# Reading an Acidic Helical Face: A Nanobody Meets a Cyclodeaminase/Cyclohydrolase Family Protein

How does a small protein hold on to a surface that is mostly helix and mostly negative charge? That is the chemical problem here. The target is a cyclodeaminase/cyclohydrolase family protein from Halomonadaceae, and the sequence shown may be one domain of it. The binder is a nanobody. Every structure and every binding effect described here is computed; none has been measured.

Target sequence: MNPVKSVWDMSLETFREVTRTRGTPGCGAVAAVTADLGLALVLKGLGLSQAKAEKKGDETAPHQALIERGEALLEALVEHAQEDVEAFEAYMAASKQVEEDTNRDLQAAVSRINRVPLAIAEVCNDALALSIKALPLTVDYLQSDIRAGGRLLHGGLSAVLLSVDANLSSIEDREEQTRLAKSRRGFQQEADRQLANLEARE

Starting nanobody: QVQLVESGGGLVRPGGSLRLSCAASGSTPNVIANGWYRQAPGKQRELVARIGQLGRAKYADSVKGRFTISRDNAKNAVYLQMNSLKPEDTAVYYCNAIGLSLDGGDYWGQGTQVTVSS

A model of the two together, with the target as the first chain:
Amino acid sequence: MNPVKSVWDMSLETFREVTRTRGTPGCGAVAAVTADLGLALVLKGLGLSQAKAEKKGDETAPHQALIERGEALLEALVEHAQEDVEAFEAYMAASKQVEEDTNRDLQAAVSRINRVPLAIAEVCNDALALSIKALPLTVDYLQSDIRAGGRLLHGGLSAVLLSVDANLSSIEDREEQTRLAKSRRGFQQEADRQLANLEARE
Amino acid sequence: QVQLVESGGGLVRPGGSLRLSCAASGSTPNVIANGWYRQAPGKQRELVARIGQLGRAKYADSVKGRFTISRDNAKNAVYLQMNSLKPEDTAVYYCNAIGLSLDGGDYWGQGTQVTVSS
Repeated sequence: MNPVKSVWDMSLETFREVTRTRGTPGCGAVAAVTADLGLALVLKGLGLSQAKAEKKGDETAPHQALIERGEALLEALVEHAQEDVEAFEAYMAASKQVEEDTNRDLQAAVSRINRVPLAIAEVCNDALALSIKALPLTVDYLQSDIRAGGRLLHGGLSAVLLSVDANLSSIEDREEQTRLAKSRRGFQQEADRQLANLEARE
Repeated sequence: QVQLVESGGGLVRPGGSLRLSCAASGSTPNVIANGWYRQAPGKQRELVARIGQLGRAKYADSVKGRFTISRDNAKNAVYLQMNSLKPEDTAVYYCNAIGLSLDGGDYWGQGTQVTVSS
């Protein structure tokens, strides 16, 4: 058996196969990886456009500001993809303990498995906002990468929020359940609004 | 509001070491990463190092192996250990906190001067 590795140490072929056959990586990890690659396309468009502007002697401070933020978001999605796997493994470990009382470590594990997907969704929405700002700074032939990246970010957000939905029934605290359901609807609505904005510039 | 205050800058000879500290105070927003940037006279600000909430660090190529970023969550502080300093490391060093939010923005300190000179 191979040592435990980060999802980012796998080949794409291995990641695809374990996703198909194992309980983890699951929806959240796959969504985060998908969103991360979408954001990479956005940053490609910005970075190449910045280089062109710099060679012409044009102002590049707007490109640089977006690239710096985008790189932080990119790394956040790297961390969240791995955290989603680890949260699931902790949940599975906690759920194997023979306990009739739900007050043990299980409720902490349930909270963790919902927190990570919401963090992924929040990063995706920030990255969507960034993509909208990136479009006018991006040379024409790379604007399709910005738009494709935005669609992947929206898709990743939409997918990861389904894992929140799937986990809502495990939450015993009804106020918390209601708050999470409201939060996930809000994230989806904002993502839909931002994608529509991005597409309106086509 | 979050206030970031750098300390630990100064004058050092080539080959020497400095440890920069960044203390955060006030209400902390949802922060995804902390970083150190530097700006030499006449140059653009550049990333030196960044650390995520789960401890993943990235470094500029020019400082890999010489600089280490770390965070102490209990003290709400971020550090940059700078070893094997070179004259080209001379710059004003800024710490930042990179926030998530619809209102989001980066929070920056006022900067601390690092001078590497014989």

Numbering simply runs along each chain, not by an antibody scheme.

On the target, glutamates E68, E71, E75, E79, E83 and E122 crowd the site, with D126 close by. Between them lie a small greasy patch, A72, L73 and A76, and one useful positive charge, R69.

The starting nanobody answers with three loops. In CDR1, I32 sits on the greasy patch and N30 hydrogen-bonds to E122. In CDR2, R56 and K58 form salt bridges with E75, while Q53 and L54 make backbone hydrogen bonds to E79. In CDR3, I98 covers A72, L100 rests on E122, V123 and D126, and D106 pairs with R69.

Each mutant is built on the template, the best design so far. A mutant replaces the template only if its predicted binding is stronger.

## 1. N34F/G52L

The first mutant brings two larger hydrophobic side chains. N34, in CDR1, has no steady contact with the target. G52, in CDR2, only just reaches the target's E79.

Predicted binding is greatly reduced, and the template stays as it was. The model no longer settles on a trustworthy placement for the nanobody, so there are no new contacts to interpret. Bulk may be the trouble, since both swaps add a good deal of it, but the pair cannot tell us which one matters.

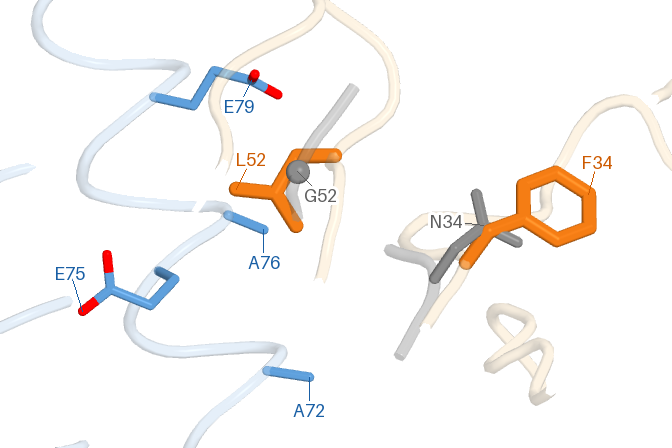
Close-up of N34F/G52L, with the old side chains in gray, the new ones in orange, and target residues A72, E75, A76 and E79 in blue. The close-ups each come from a single predicted structure, whose polar contacts are dashed; the text follows the consensus of the predictions, so the two can differ.

## 2. R50H/L54V

Both swaps are in CDR2. R50 lies against the target's E71 and A72. L54 makes a backbone hydrogen bond to E79 and also covers E79 and E83 with its side chain.

This mutant is predicted to bind much more weakly, so the template is kept. Again the modelled placement is unreliable. Histidine is shorter than arginine and less dependably charged, which may suit an acidic surface less well. Valine is also smaller than leucine, and the two effects cannot be separated here.

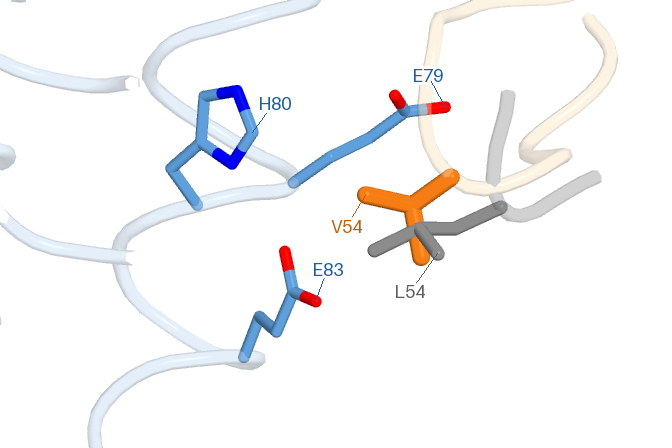
Close-up of L54V, one of this mutant's two swaps, near target residues E79, H80 and E83.

## 3. L54V/G55M

L54V returns with a new partner. In the template, L54 has the E79 and E83 contacts just described, and its neighbor G55 comes only marginally close to E79.

Predicted binding falls steeply, and the template does not change. No dependable pose emerges. Methionine puts a long side chain where there was none, so crowding is a plausible cause, though L54V came along with it and shares the suspicion.

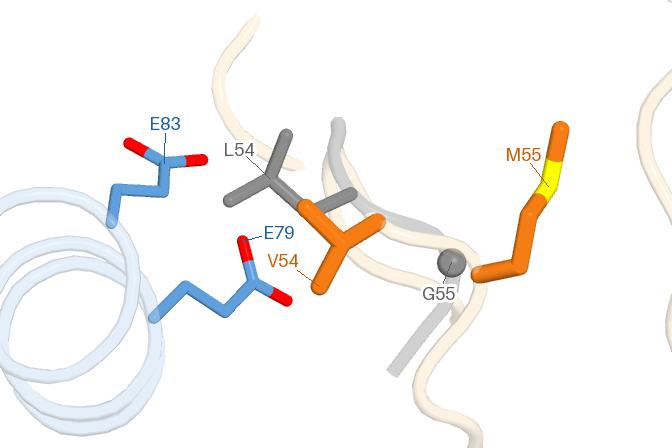
Close-up of L54V/G55M near target residues E79 and E83.

## 4. L54V/S101A

Now L54V is paired with a swap in CDR3. S101 makes a hydrogen bond to the target's D126, and it does so through its backbone, not its side chain.

Predicted binding is unchanged, and the template stays. V54 still covers E79 and E83 but loses the backbone hydrogen bond to E79, as does R56. A101 keeps its bond to D126, as one might expect when the side chain is not the part making it. So valine at 54 can be tolerated in at least this pairing, which makes it a less convincing sole culprit for the two earlier losses.

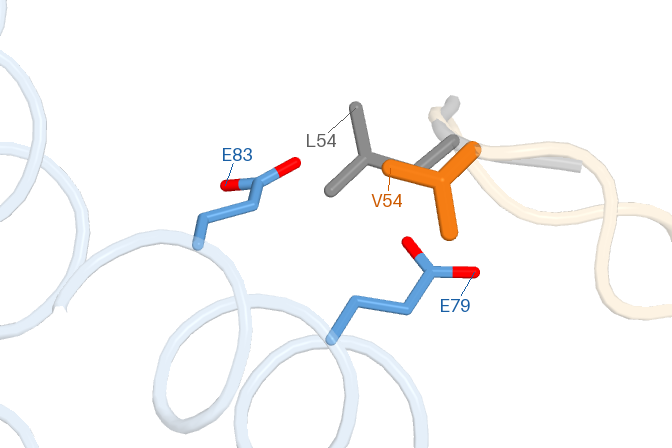
Close-up of L54V, one of this mutant's two swaps, near target residues E79 and E83.

## 5. Q53E/S101A

S101A appears again, this time with Q53E in CDR2. Q53 holds E79 through a backbone hydrogen bond, and S101 holds D126 in the same way. On paper, a new acid beside so many glutamates looks risky.

Predicted binding is improved, and this mutant becomes the template. Both backbone hydrogen bonds survive, while I32 gives up its contact with A72. Nothing in the listed contacts explains the gain. It belongs to the pair, because neither swap has been tried alone.

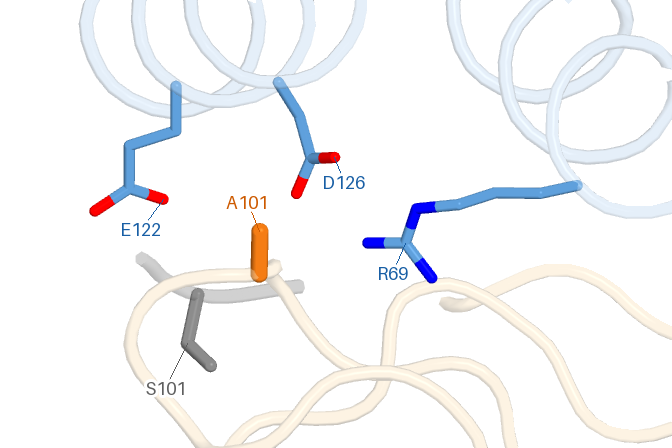
Close-up of S101A, one of this mutant's two swaps, near target residues R69, E122 and D126.

## 6. I32L/R56A

In the current template, I32 of CDR1 rests on the target's L73. R56 of CDR2 does more: a salt bridge with E75, a backbone hydrogen bond to E79, and packing against V78 and E79.

Predicted binding is far weaker, and the template holds its place. L32 still rests on L73. A56 keeps the backbone hydrogen bond and some contact with E79, but the salt bridge is gone, and a new one between R50 and E71 does not make up the difference. Losing a positive charge on an acidic surface is a likely contributor, although I32L was changed at the same time.

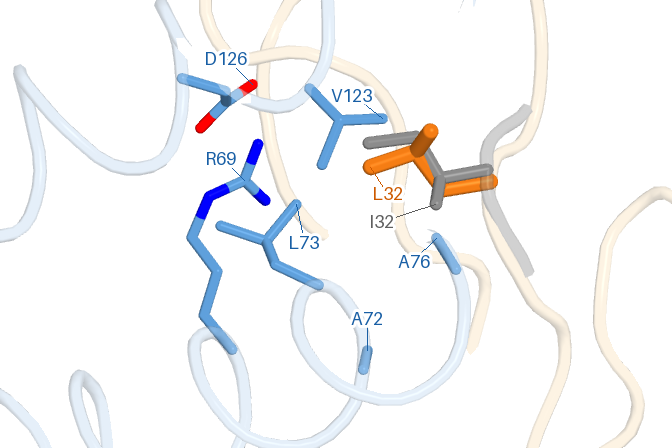
Close-up of I32L, one of this mutant's two swaps, near target residues R69, A72, L73, A76, V123 and D126.

## 7. A101G

This is a single swap. A101 in CDR3 makes the backbone hydrogen bond to D126, and its side chain is just one methyl group. Glycine removes even that.

Predicted binding is stronger, and A101G joins the template. Curiously, the hydrogen bond to D126 disappears, leaving G101 only loosely near E122 and D126. Elsewhere, N30 regains its hydrogen bond to E122, and I98 now lies against R69. Glycine is smaller and more flexible than alanine, so the loop may be freer to adjust, but that is an inference.

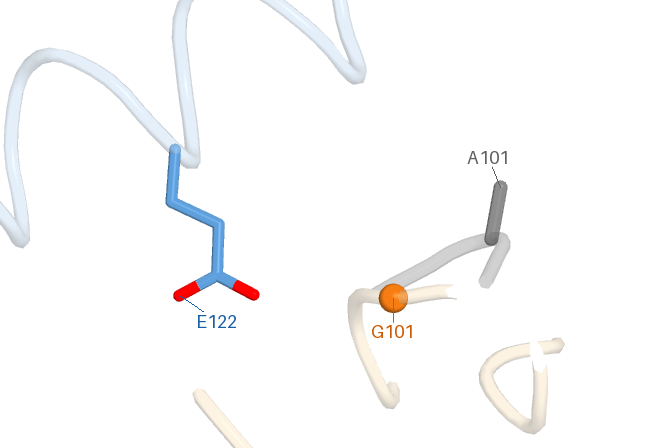
Close-up of A101G near target residue E122, with the old binder laid onto the new pose.

## 8. I98L/D106S

Two CDR3 residues that share a partner change together. I98 lies against the target's R69, and D106 forms a salt bridge with that same arginine.

Predicted binding is reduced, and the template is retained. L98 makes only slight contact with E68 and A72, and S106 has no steady contact at all. I32 picks up R69 and A72, and G101 gains a backbone hydrogen bond to R69, while N30 loses E122. Serine carries no charge to pair with R69, which probably costs something, but the leucine may contribute too.

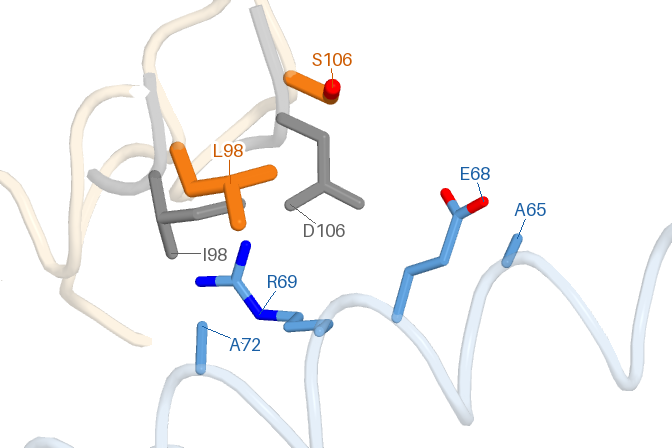
Close-up of I98L/D106S near target residues A65, E68, R69 and A72.

## 9. N30D/G99N

N30 in CDR1 hydrogen-bonds to the target's E122. G99 in CDR3 makes a backbone hydrogen bond to R69. One swap adds a negative charge, and the other adds a polar side chain.

This mutant is predicted to bind less well, so the template carries on. N99 keeps the backbone bond to R69, and G101 recovers its own to D126. D30, however, now sits close to E122 with the same charge. Repulsion there is a reasonable explanation, though G99N has not been ruled out.

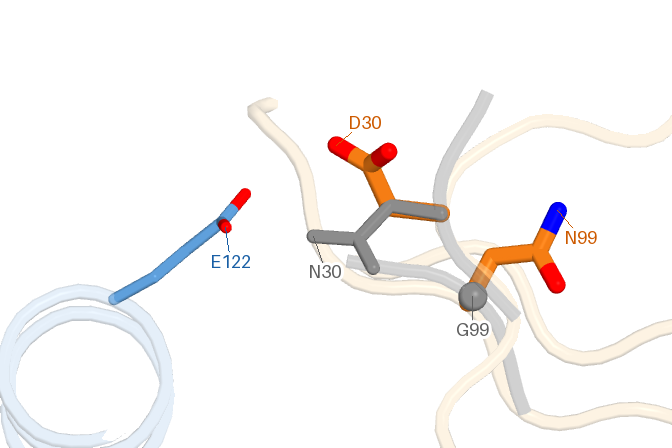
Close-up of N30D/G99N near target residue E122.

## 10. I98F

Position 98 in CDR3 comes up again, alone this time. I98 touches R69. Phenylalanine is larger, flat and aromatic.

Predicted binding is improved, and F98 enters the template. The new side chain spreads over E68, R69 and A72. Around it, I32 returns to A72, W108 lies against E68, and G101 bonds to D126 through its backbone. There are losses as well: N30 lets go of E122, and L100 no longer touches D126. The likely reason for the gain is the broader surface of the ring, which can cover both the greasy alanine and its charged neighbors.

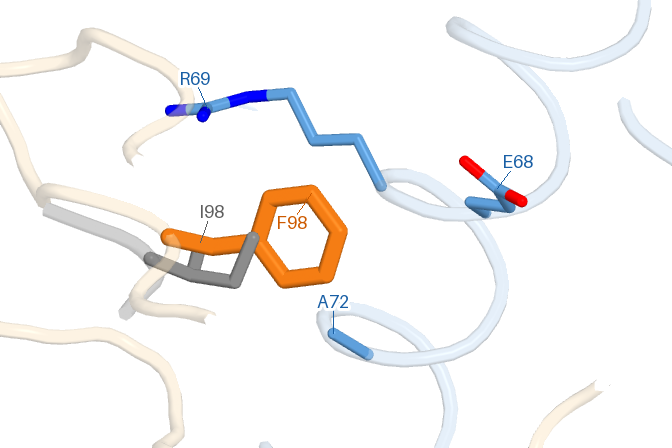
Close-up of I98F near target residues E68, R69 and A72.

## 11. G99L

Next door, G99 has no side chain and offers its backbone to R69. The swap to leucine adds a branched, greasy one.

Predicted binding drops sharply, and the template is unchanged. The model finds no placement worth trusting, so the fate of the R69 hydrogen bond cannot be read. With only one swap made, the loss does belong to G99L. Added bulk in a tight spot is the simplest guess.

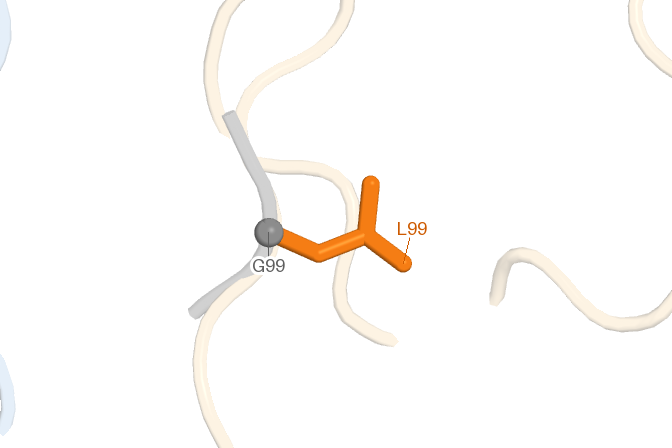
Close-up of G99L, with the variant laid onto the earlier design's pose and no target residue close enough to be drawn.

## 12. F98L

Does position 98 need an aromatic ring, or will any greasy side chain do? F98 covers E68, R69 and A72, and leucine is also hydrophobic, but smaller and not flat.

Predicted binding is much weaker, and the template keeps F98. L98 just grazes the same three residues. The damage also spreads: Y37 loses E68, Q44 loses its hydrogen bond to E54, and R50 loses E71. The inference is that leucine is too small to cover what the ring covered.

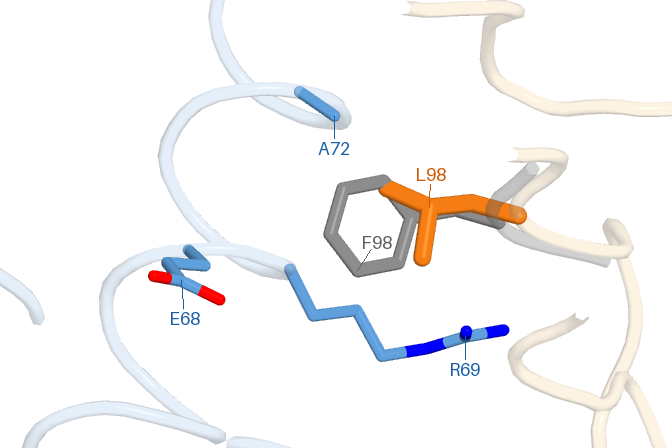
Close-up of F98L near target residues E68, R69 and A72.

## 13. I32E/F98D

Here two hydrophobic residues become acids. I32 rests on the target's A72 and L73, and F98 on E68, R69 and A72.

Predicted binding is greatly reduced, and the template stands. No reliable pose comes back. Charged side chains are poor company for A72 and L73, and the nearby glutamates would tend to repel them. R69 might have welcomed an acid, but that was evidently not enough. The two swaps cannot be judged separately.

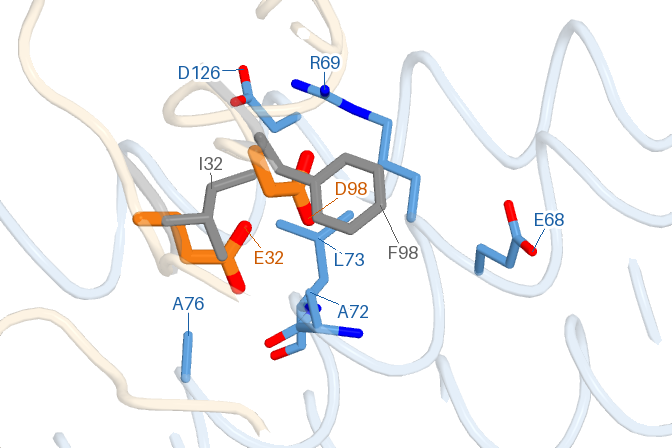
Close-up of I32E/F98D near target residues E68, R69, A72, L73, A76 and D126, with the variant laid onto the earlier design's pose.

## 14. F98L/G99M

F98L returns, now beside G99M. The ring of F98 covers E68, R69 and A72, while G99 holds R69 through its backbone.

Predicted binding is weaker, and the template remains. L98 has only light contact with R69 and A72, but M99 keeps the backbone bond to R69. N30 regains E122 and L100 regains D126, while I32 loses A72, G101 loses D126 and W108 loses E68. The smaller, non-aromatic side chain at 98 again fits the loss. Yet the drop is milder than for F98L alone, and the contacts do not clearly say why.

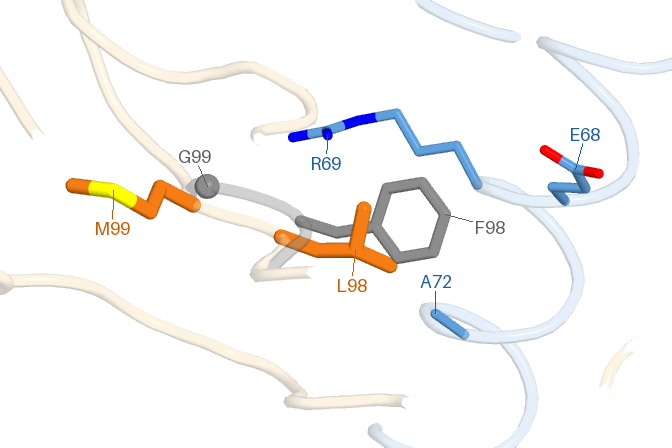
Close-up of F98L/G99M near target residues E68, R69 and A72.

## 15. R56A

This swap was seen earlier with a partner, and now it stands alone. R56 has a salt bridge with E75, a backbone hydrogen bond to E79, and packing against E79.

Predicted binding falls by a large margin, and the template keeps its arginine. A56 retains both the backbone bond and some packing on E79. What vanishes is the salt bridge with E75, so the lost charge is the most likely reason. This time no second swap clouds the reading.

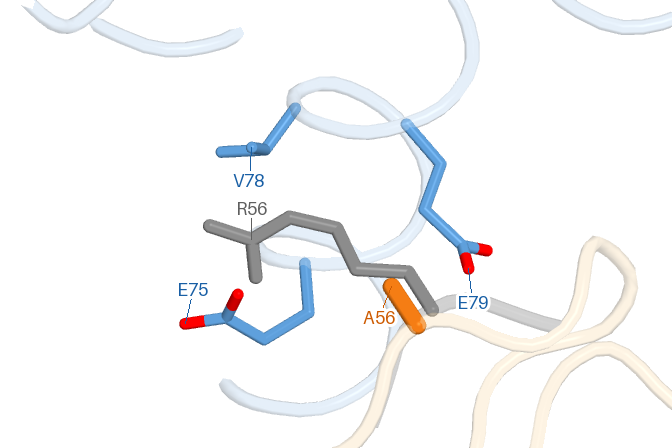
Close-up of R56A near target residues E75, V78 and E79.

## 16. E53F

Finally, E53 in CDR2, which bonds to E79 through its backbone. Phenylalanine would keep a backbone but replace the acid with a large aromatic ring.

Predicted binding is far weaker, and the template is not replaced. The modelled placement is no longer dependable, so no contacts can be compared. A bulky greasy ring may simply be out of place in this polar, charged stretch. An aromatic residue that helps at one position need not help at another.

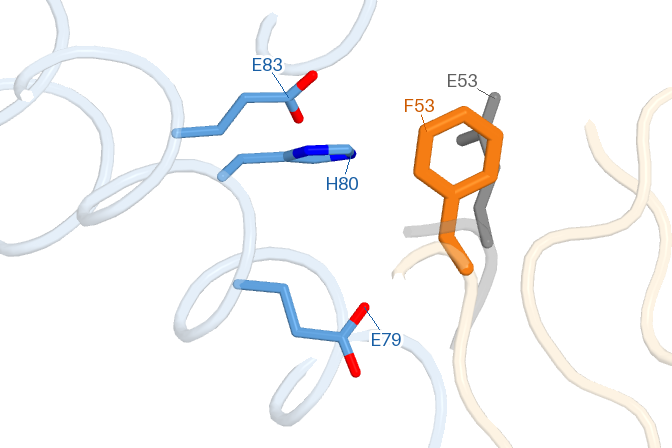
Close-up of E53F near target residues E79, H80 and E83.

## What this target wants from a binder

The best design is the template that emerged from I98F. It carries three changes from the start, Q53E, I98F and S101G, and its predicted binding is much stronger than that of the starting nanobody.

Final design: QVQLVESGGGLVRPGGSLRLSCAASGSTPNVIANGWYRQAPGKQRELVARIGELGRAKYADSVKGRFTISRDNAKNAVYLQMNSLKPEDTAVYYCNAFGLGLDGGDYWGQGTQVTVSS

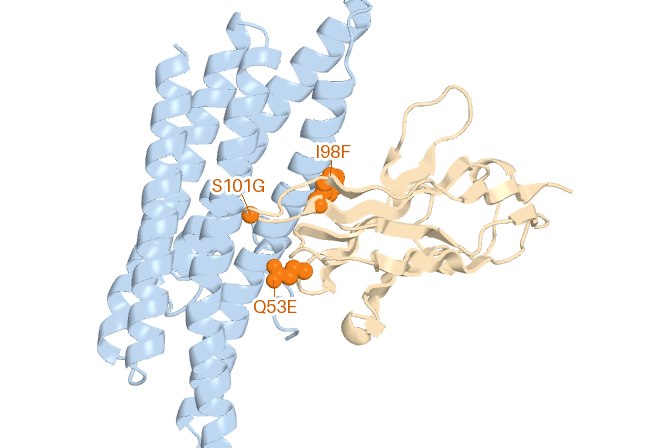
The whole final complex, with the target in pale blue, the binder in pale orange, and the side chains that differ from the start as orange spheres.

The predictions favor a positive charge opposite E75. R56 has the clearest case, since alanine fails there both alone and in company. K58 also pairs with E75, but it was never tested.

They favor a broad aromatic side chain at 98, over E68, R69 and A72. Phenylalanine beats isoleucine directly, and leucine falls short every time it appears.

They favor very little side chain in the neighboring loop. At 99, leucine alone is badly tolerated, and asparagine and methionine appear only in weaker pairs. At 101, glycine improves on alanine.

Other lessons are softer. Keep I32 on the greasy patch, though its replacements were only tried in pairs. Keep D106 facing R69, with the same caution. Glutamate at 53 arrived in a winning pair, so its own share is unknown, but phenylalanine there is clearly disfavored. Valine at 54 gave mixed company and mixed results. N30 need not hold E122, since the best design does without that bond, but an acid there is a doubtful choice.

What should a designer avoid? Giving up positive charge near the glutamates, burying acids against A72 and L73, and adding bulk where glycine fits. The broader habit is to ask whether a contact comes from the side chain or the backbone: a backbone bond can survive a swap, as at 56, while predicted binding still collapses.